Engineer: The target is an acetyltransferase and amidohydrolase from a Rhodocyclaceae bacterium, possibly just one domain of it, and the starting design is an 85-residue minibinder.

Target sequence: MIRLRPLRAEDGLAIHGWPAYPPEFNELDYALREEGWIAEFQDQPGTRLYAVEQGDELAALAILAGTGTDEAEFRLALHPERLGRGLGGVVAARVLEVGFGAIGLGRIHLVVRKNNERAIRLYRRLGFVLQGECRQTVNHQATDFFVMDVLRPDWARTCGLTPR

Starting design: MNSKDEIELTVIQRYNKKEKTNTYDIYSKKGELLAEWKFLNKLPRAFASFKYKGWIINLILEPSEEPLLEAKVKVPKGETARVSN

This is the structural model for those sequences.
Amino acid sequence: MIRLRPLRAEDGLAIHGWPAYPPEFNELDYALREEGWIAEFQDQPGTRLYAVEQGDELAALAILAGTGTDEAEFRLALHPERLGRGLGGVVAARVLEVGFGAIGLGRIHLVVRKNNERAIRLYRRLGFVLQGECRQTVNHQATDFFVMDVLRPDWARTCGLTPR
Amino acid sequence: MNSKDEIELTVIQRYNKKEKTNTYDIYSKKGELLAEWKFLNKLPRAFASFKYKGWIINLILEPSEEPLLEAKVKVPKGETARVSN
């Protein structure tokens, strides 16, 4: 049902045209647009941009941005009309399988807004652990984040404890 | 990406013994605070990423129990720079 594939140019055009996020997610909306994540990451060495399909439809943009020899930063932007349906957890789990399995990363990390309790709970269920904090300017606004990560051995134990 | 441009940053690293954390304040060459990161000191290394002047700046940060360290780092466009003394 969920399929990750390399992002193509036509996917970027489609994503730029997605509806705006609801007001409570407005700070993420820039990520979908022409000067957003695709433009920011497409020229970064060791970075993998994925189109996420649900059935025949483009449902999300996912990124594993290489940050070290065996480490990557994970970013996820769902289609605005697919929020709140559990899709984020399914996609994130699949990205971890690709990152730890097919790519062979030892560590995957992310930042998440401190006020995004739903995402924080989701990441904890996937095995991410709080490791730090940061304050960054996003779309001209200072924003506070938690920094979380998961290591391959810890992910493997969580996957083994969760029947497939 | 083939770029000859680079950005010079100053990183001020502090250790908080009570919290067992390192903080990293990242400044432009002109002294503007660009980003703040805080990590548990037990991590063997940490990663900081932020946008500045249209670039994604990627830094590898290493823990230390020294109360205060200063490092100047040059980051070529599109590359990850290791901050060390």
């Amino acid at each position: 049902m969920i399929r990750l594939r390399p992002l193509r140019a036509e996917d970027g055009l489609a994503i730029h045209g997605w509806p705006a996020y609801p007001p409570e997610f407005n700070e993420l909306d820039y990520a979908l647009r022409e000067e957003g994540w695709i433009a920011e990451f497409q020229d970064q060495p060791g970075t993998r941009l994925y189109a996420v399909e649900q059935g025949d439809e483009l449902a999300a943009l996912a990124i594993l941005a290489g940050t070290g020899t065996d480490e990557a930063e994970f970013r996820l932007a769902l289609h605005p009309e697919r929020l709140g349906r559990g899709l984020g957890g399914v996609v994130a789990a699949r990205v971890l399988e690709v990152g730890f399995g097919a790519i062979g990363l030892g560590r995957i990390h992310l930042v998440v807004r401190k006020n995004n309790e739903r995402a924080i709970r989701l990441y904890r269920r996937l095995g991410f652990v709080l490791q730090g904090e940061c304050r960054q300017t996003v779309n001209h606004q200072a924003t506070d984040f938690f920094v979380m990560d998961v290591l391959r051995p810890d992910w493997a134990r969580t996957c083994g404890l969760t029947p497939r | 990406m083939n770029s000859k441009d680079e950005i010079e940053l100053t990183v001020i690293q502090r250790y908080n013994k009570k919290e067992k954390t390192n903080t990293y304040d990242i400044y432009s060459k002109k002294g503007e605070l660009l980003a703040e990161w805080k990590f548990l000191n037990k991590l063997p290394r940490a990663f900081a990423s932020f946008k500045y002047k249209g670039w994604i700046i990627n830094l590898i940060l290493e823990p230390s129990e020294e109360p205060l360290l200063e490092a100047k780092v040059k980051v070529p466009k599109g590359e990850t720079a290791r901050v060390s003394n």

How does the binder sit?

Analyst: The structures and outcomes here are all computed by comparing predicted interfaces, and none is measured. The binder's third strand and the following loop pair with a target strand, through backbone hydrogen bonds from binder Glu36, Lys38 and Leu40 to target Arg135, Glu133 and Gln131. Binder Trp37 and Phe39 lie against target Val147, and binder Phe47 against target Thr67 and His109. Binder Arg45 and Lys51 form salt bridges, and binder Ile56 meets a target helix.

Engineer: What does R45Y do, in the loop before the binder's fourth strand?

Analyst: Predicted binding is essentially unchanged, so the starting design remains the running best. Arginine forms salt bridges with target Asp70 and Glu71, whereas tyrosine finds no lasting partner. Those charge pairs apparently add little, or a new backbone hydrogen bond from binder Ser49 to target Gln136 compensates.

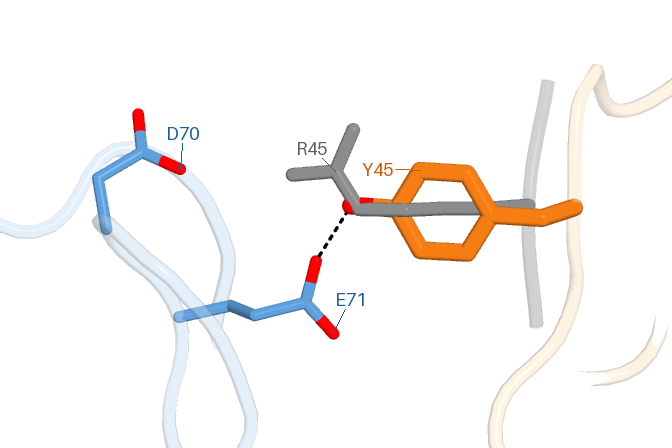
R45Y beside target Asp70 and Glu71, with the old side chain in gray, the new one in orange and target residues in blue. Here and below, any dashes link polar atoms that lie close in one sampled model; the discussion ignores those that don't recur across predictions.

Engineer: What about W37N in the third strand, with T80H in a loop?

Analyst: The modelled interface deteriorates sharply. Binder Trp37 rests against target Val111, Cys134, Gln136 and Val147, and binder Thr80 grazes target Thr67, but the variant cannot be placed reliably at all. A small polar asparagine probably covers that largely nonpolar patch poorly, though either replacement could contribute.

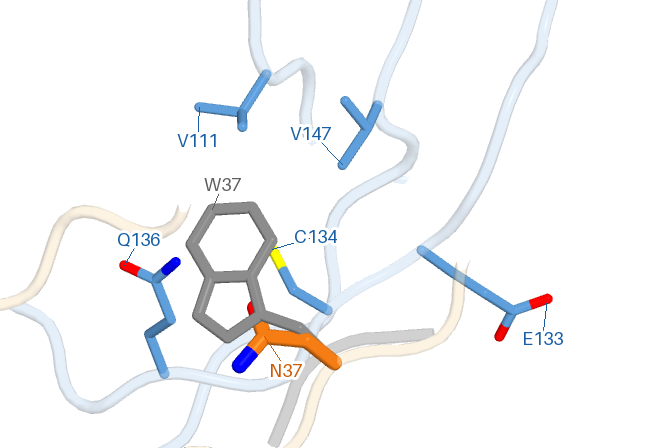
W37N with target Val111, Cys134, Gln136 and Val147.

Engineer: And I56V, in the fifth strand?

Analyst: It performs about the same in silico and is not kept. Valine preserves isoleucine's contacts with target Glu40 and Phe41 and adds target Gln44, so either branched hydrophobic side chain seems adequate.

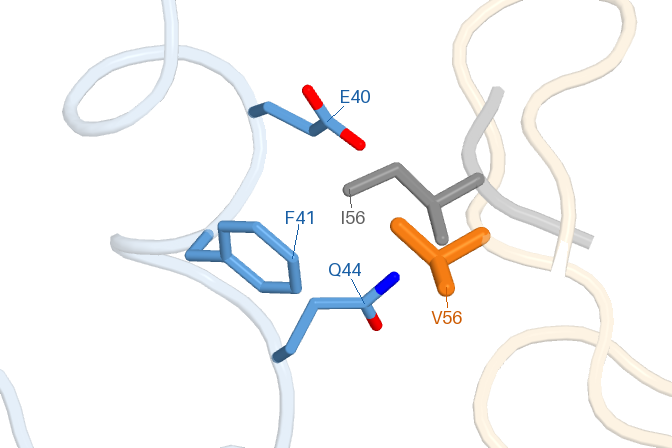
I56V with target Glu40, Phe41 and Gln44.

Engineer: Suppose R45Y comes with A71H, in the sixth strand.

Analyst: The pair is predicted to boost binding and becomes the running best. In place of arginine's salt bridges, binder Tyr45 now hydrogen-bonds to target Glu71 and, through its backbone, to target Arg107. Neither alanine nor histidine at binder position 71 holds a target contact. Since R45Y alone is neutral, histidine may act indirectly, but the contacts do not show how.

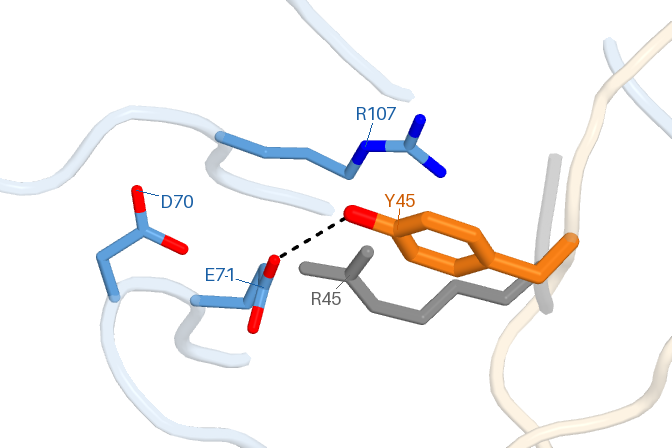
R45Y with target Asp70, Glu71 and Arg107.

Engineer: How does F39Q fare, in the third strand?

Analyst: It underperforms the running best in silico. Phenylalanine sits against target Val147, while glutamine only brushes that residue and target Arg107, Gln131 and Gly132. An amide is probably a poor substitute for a ring beside a nonpolar valine. Binder Phe47 also loses some packing.

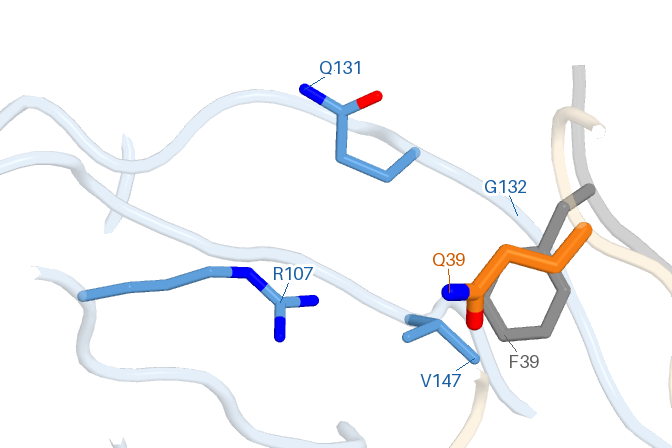
F39Q with target Arg107, Gln131, Gly132 and Val147.

Engineer: What happens with N58M, in the fifth strand?

Analyst: Expected affinity holds level, and the running best stands. Asparagine rests on target Thr67, whereas methionine merely skims target Gln44. That suggests the asparagine contact is dispensable.

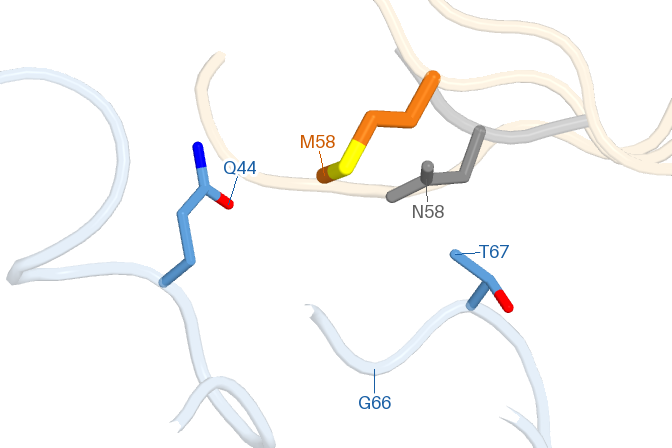
N58M with target Gln44, Gly66 and Thr67.

Engineer: Take W37Y together with F47R, in the third and fourth strands.

Analyst: This variant is predicted to bind more weakly. Binder Tyr37 keeps target Cys134 and Val147, loses Val111 and hydrogen-bonds to Gln136. Binder Phe47 spans target Thr67, Glu71, Arg107 and His109, and arginine trades that spread for a salt bridge to Glu71, close to the positive Arg107. Repulsion there is plausible, but this variant cannot separate the two replacements.

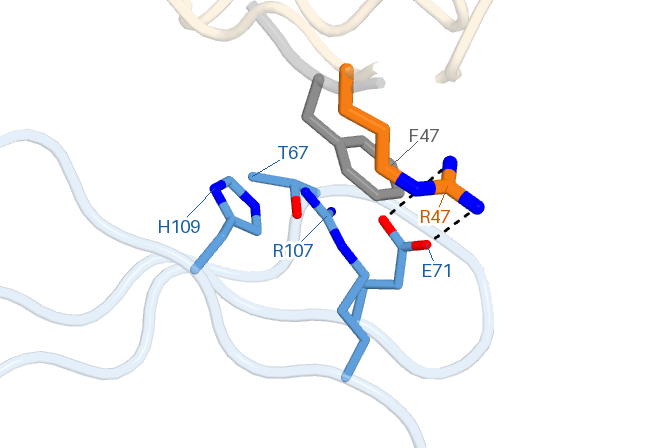
F47R with target Thr67, Glu71, Arg107 and His109.

Engineer: And F39R, back in the third strand?

Analyst: It is expected to reduce affinity greatly. Arginine gives up the ring's contact with target Val147 and scarcely reaches target Gln131 and Gly132. Packing gained elsewhere does not rescue it. Taken with glutamine, this suggests the position needs a hydrophobic side chain.

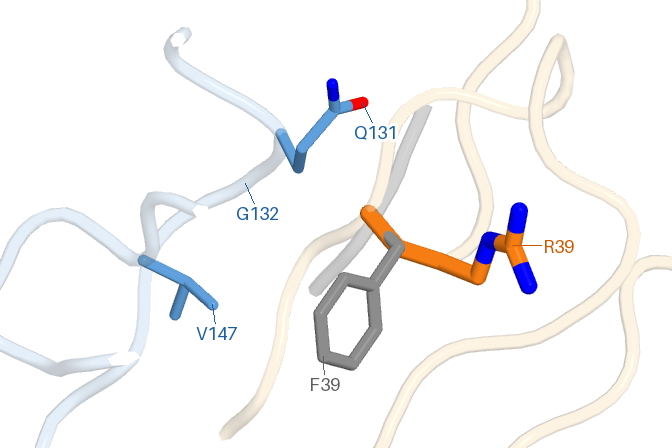
F39R with target Gln131, Gly132 and Val147.

Engineer: What does T80Q do, in the loop near the binder's C-terminus?

Analyst: The modelled interface deteriorates. Threonine and glutamine both hydrogen-bond to the backbone of target Thr67, so the contacts do not explain the difference. A longer, more flexible side chain may cost more to hold in place.

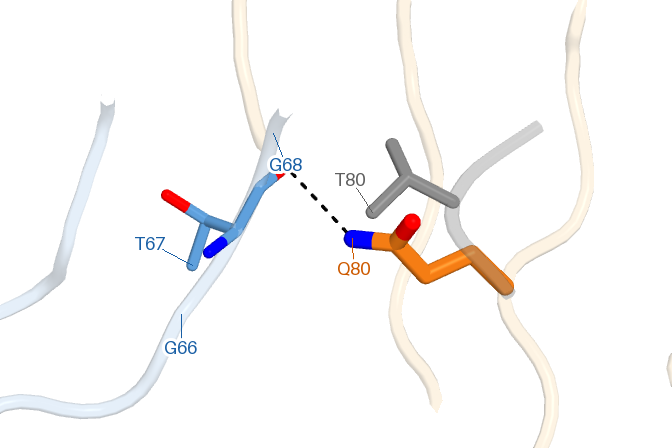
T80Q with target Gly66, Thr67 and Gly68.

Engineer: How about S49Q, in the fourth strand?

Analyst: That replacement is predicted to diminish binding. Serine hydrogen-bonds to target Glu73, and glutamine bonds to target Arg75 instead. One hydrogen bond need not be worth another, and the compact hydroxyl probably fits this spot better.

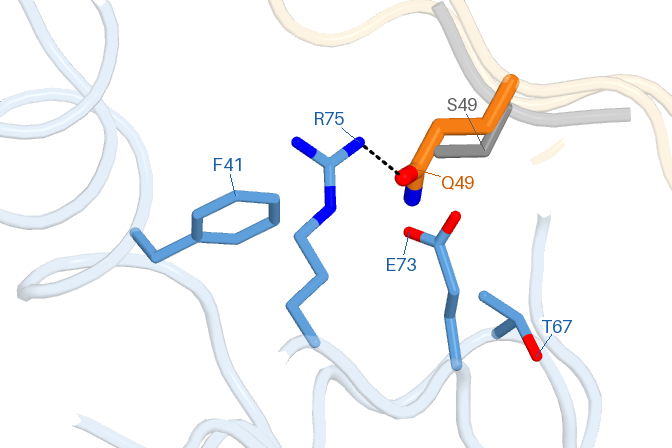
S49Q with target Phe41, Thr67, Glu73 and Arg75.

Engineer: What comes of the loop replacement T80L?

Analyst: Weaker binding is predicted. Leucine's side chain cannot make threonine's hydrogen bond to the backbone of target Thr67, and it settles on nothing else. An exposed backbone group presumably prefers a polar partner.

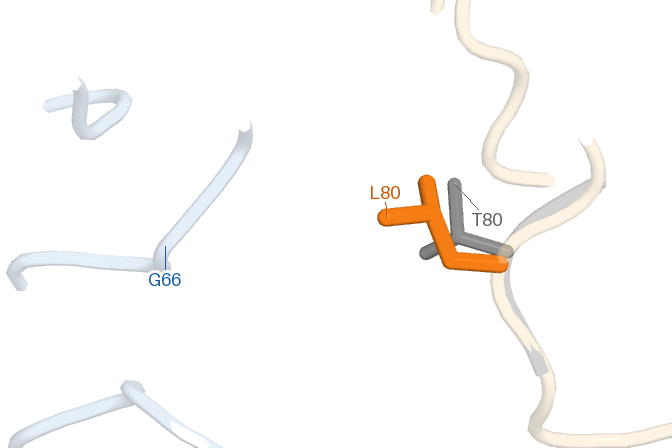
T80L near target Gly66, with the old binder laid onto the new pose.

Engineer: And T80H by itself?

Analyst: It underperforms in silico. Histidine keeps the bond to the backbone of target Thr67 and even packs against that residue, while binder Phe47 loses touch with target Arg107. Glutamine, leucine and histidine are all larger than threonine, so size may matter alongside hydrogen bonding.

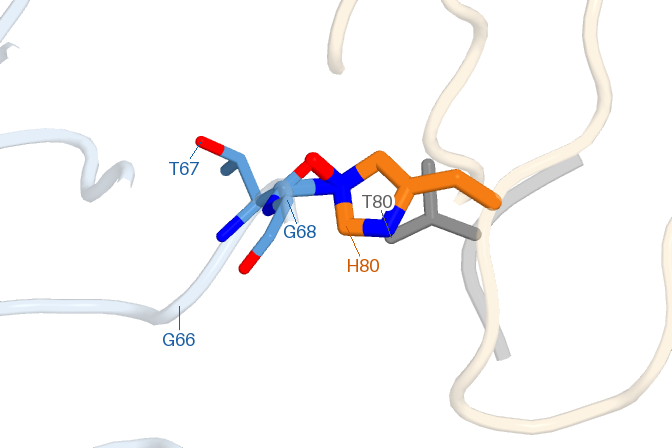
T80H with target Gly66, Thr67 and Gly68.

Engineer: What about W37Y by itself?

Analyst: The modelled interface improves greatly, and W37Y joins R45Y and A71H in the running best. Tryptophan touches target Val111, Cys134 and Val147, whereas tyrosine keeps Cys134 and hydrogen-bonds to target Gln136. Binder Phe39 also gains target Gly132. A smaller aromatic ring may let the paired strands settle together. This result points to F47R as the liability in the earlier pairing.

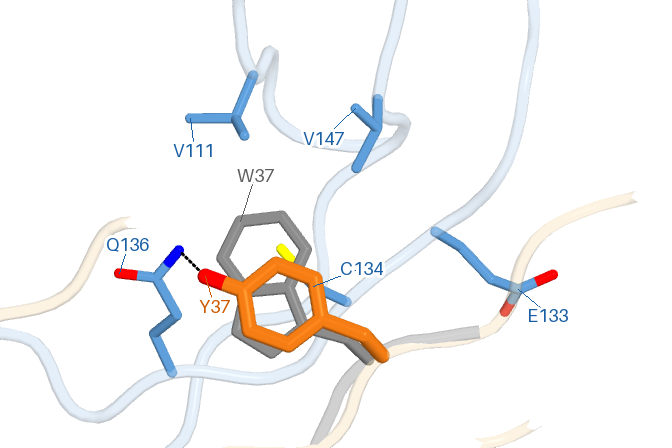
W37Y with target Val111, Cys134, Gln136 and Val147.

Engineer: Consider F47R with P76R, which lies in the sixth strand.

Analyst: Together they are predicted to bind far more weakly. Binder Arg47 forms a salt bridge with target Glu71, but loses phenylalanine's packing against target Arg107 and His109 and brings like charges together. Backbone bonds from binder Leu40 to target Gln131 and from binder Tyr45 to target Arg107 also vanish. Binder position 76 has no stable target contact either way, though removing proline could affect the fold. Both variants containing F47R suggest that a neutral ring better suits this patch of mixed charge.

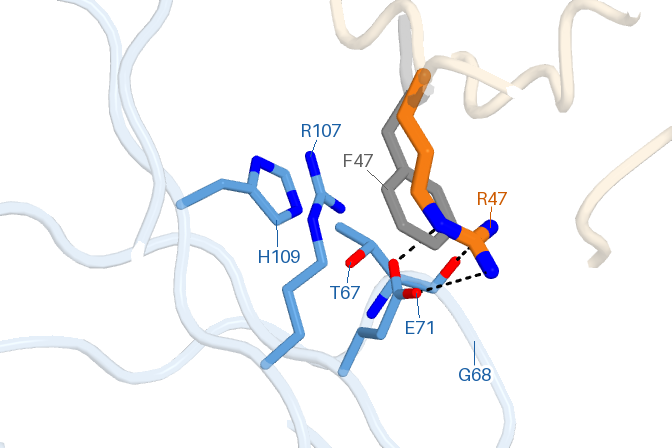
F47R with target Thr67, Gly68, Glu71, Arg107 and His109.

Engineer: How do A35V and I56K do, in the third and fifth strands?

Analyst: They are expected to reduce affinity. Binder Ala35 grazes target Arg135, and valine leans on target Gln136 instead. Binder Ile56 lies against target Glu40, Phe41 and Gln44, and lysine adds salt bridges to target Glu40 and Glu73 but sits near target Arg75. Meanwhile binder Lys51 loses its bridge to target Glu40, and binder Tyr37 and Ser49 lose their bonds to target Gln136. The new contacts may displace better ones, though neither replacement can be singled out.

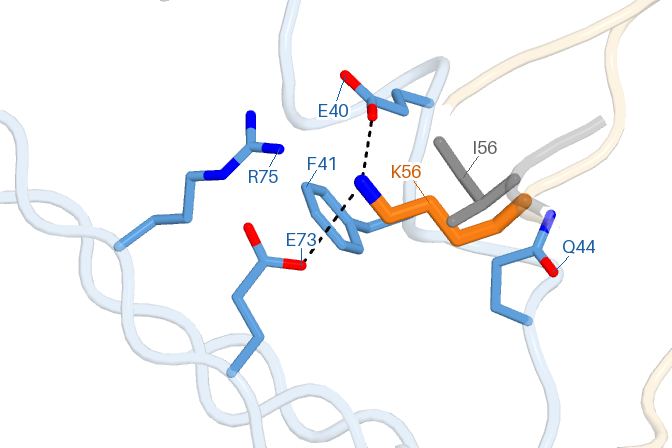
I56K with target Glu40, Phe41, Gln44, Glu73 and Arg75.

Engineer: What does Y37F do, in the third strand?

Analyst: Predicted binding is about the same, so tyrosine stays. Phenylalanine retains target Cys134 without the hydrogen bond to target Gln136, while binder Leu40 and Lys42 pick up contacts around target Leu130. Tyrosine's advantage over tryptophan therefore seems to owe more to ring size than to its hydroxyl.

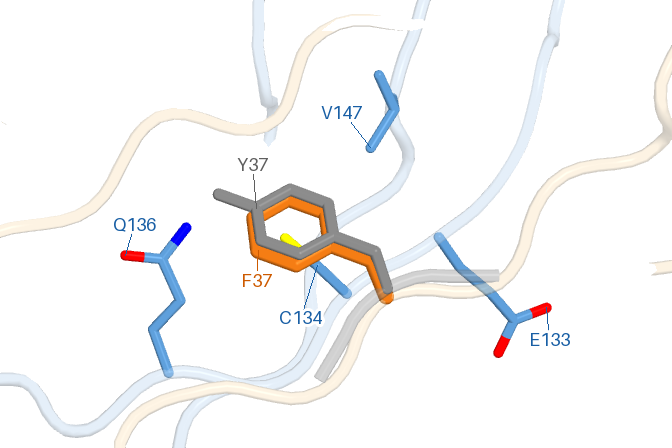
Y37F with target Glu133, Cys134, Gln136 and Val147.

Engineer: And N58D, in the fifth strand?

Analyst: It underperforms by a wide margin in silico. Asparagine's packing against target Thr67 fades to a glancing touch on target Gly66 and Thr67, and binder Tyr45 loses its backbone bond to target Arg107. Methionine gives up the same packing without penalty, so the negative charge is the likelier cause, perhaps because it has no compensating partner.

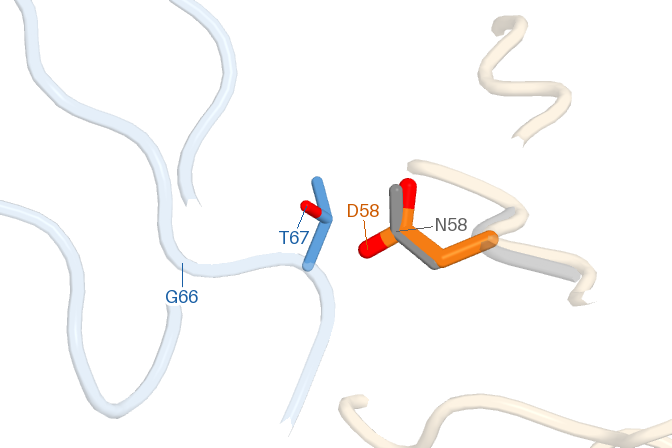
N58D with target Gly66 and Thr67.

Engineer: What about L40F, in the loop after the third strand?

Analyst: This variant is predicted to bind more tightly and becomes the running best. Leucine offers only a backbone hydrogen bond to target Gln131. Phenylalanine keeps it and lies across target Leu130, Gln131 and Gly132. Binder Lys42 gains contacts with target Leu130 and Gln131, and binder Leu43 with target Leu151, although binder Phe39 lets go of target Gln131. The broad ring plausibly covers the flat surface beside the glycine and helps seat the loop.

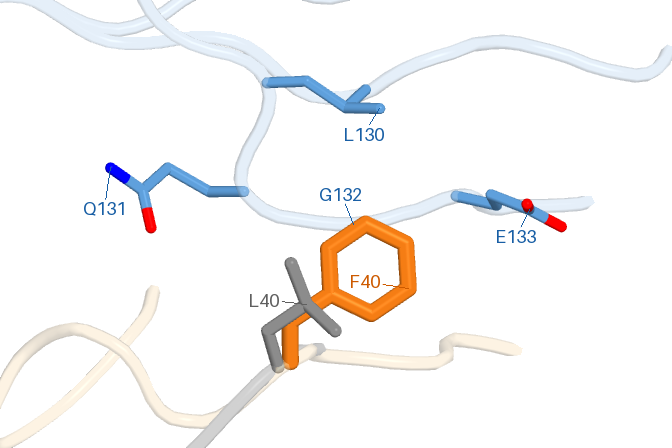
L40F with target Leu130, Gln131, Gly132 and Glu133.

Engineer: Which design is best overall?

Analyst: The one carrying W37Y, L40F, R45Y and A71H. It far outperforms the starting design in silico, and its interface is predicted with confidence.

Final design: MNSKDEIELTVIQRYNKKEKTNTYDIYSKKGELLAEYKFFNKLPYAFASFKYKGWIINLILEPSEEPLLEHKVKVPKGETARVSN

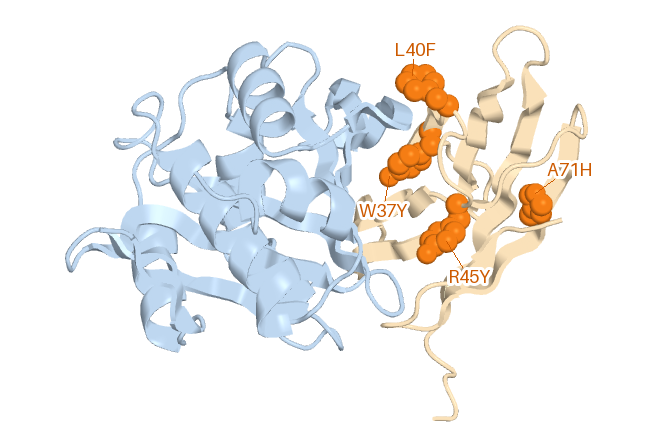
The whole final complex, with the target in pale blue, the binder in pale orange and the side chains that differ from the start as orange spheres.

Engineer: So what does this target want from a binder?

Analyst: The predictions favor backbone pairing with target Gln131, Glu133 and Arg135, backed by aromatic side chains. On the binder, that means tyrosine or phenylalanine at 37 against target Cys134, phenylalanine at 39 against target Val147, and phenylalanine at 40 over target Leu130 to Gly132. Binder Phe47 covers the mixed patch around target Glu71 and Arg107.

Around that core, they favor small hydroxyl side chains at binder positions 49 and 80, isoleucine or valine at 56, and an uncharged residue at 58. Binder Tyr45 comes out ahead only in combination with binder His71.

They disfavor glutamine or arginine at binder position 39, aspartate at 58, and larger side chains at 49 or 80. Arginine at 47 also looks costly, as does lysine at 56 with less certainty, since each gains salt bridging only by approaching a target arginine.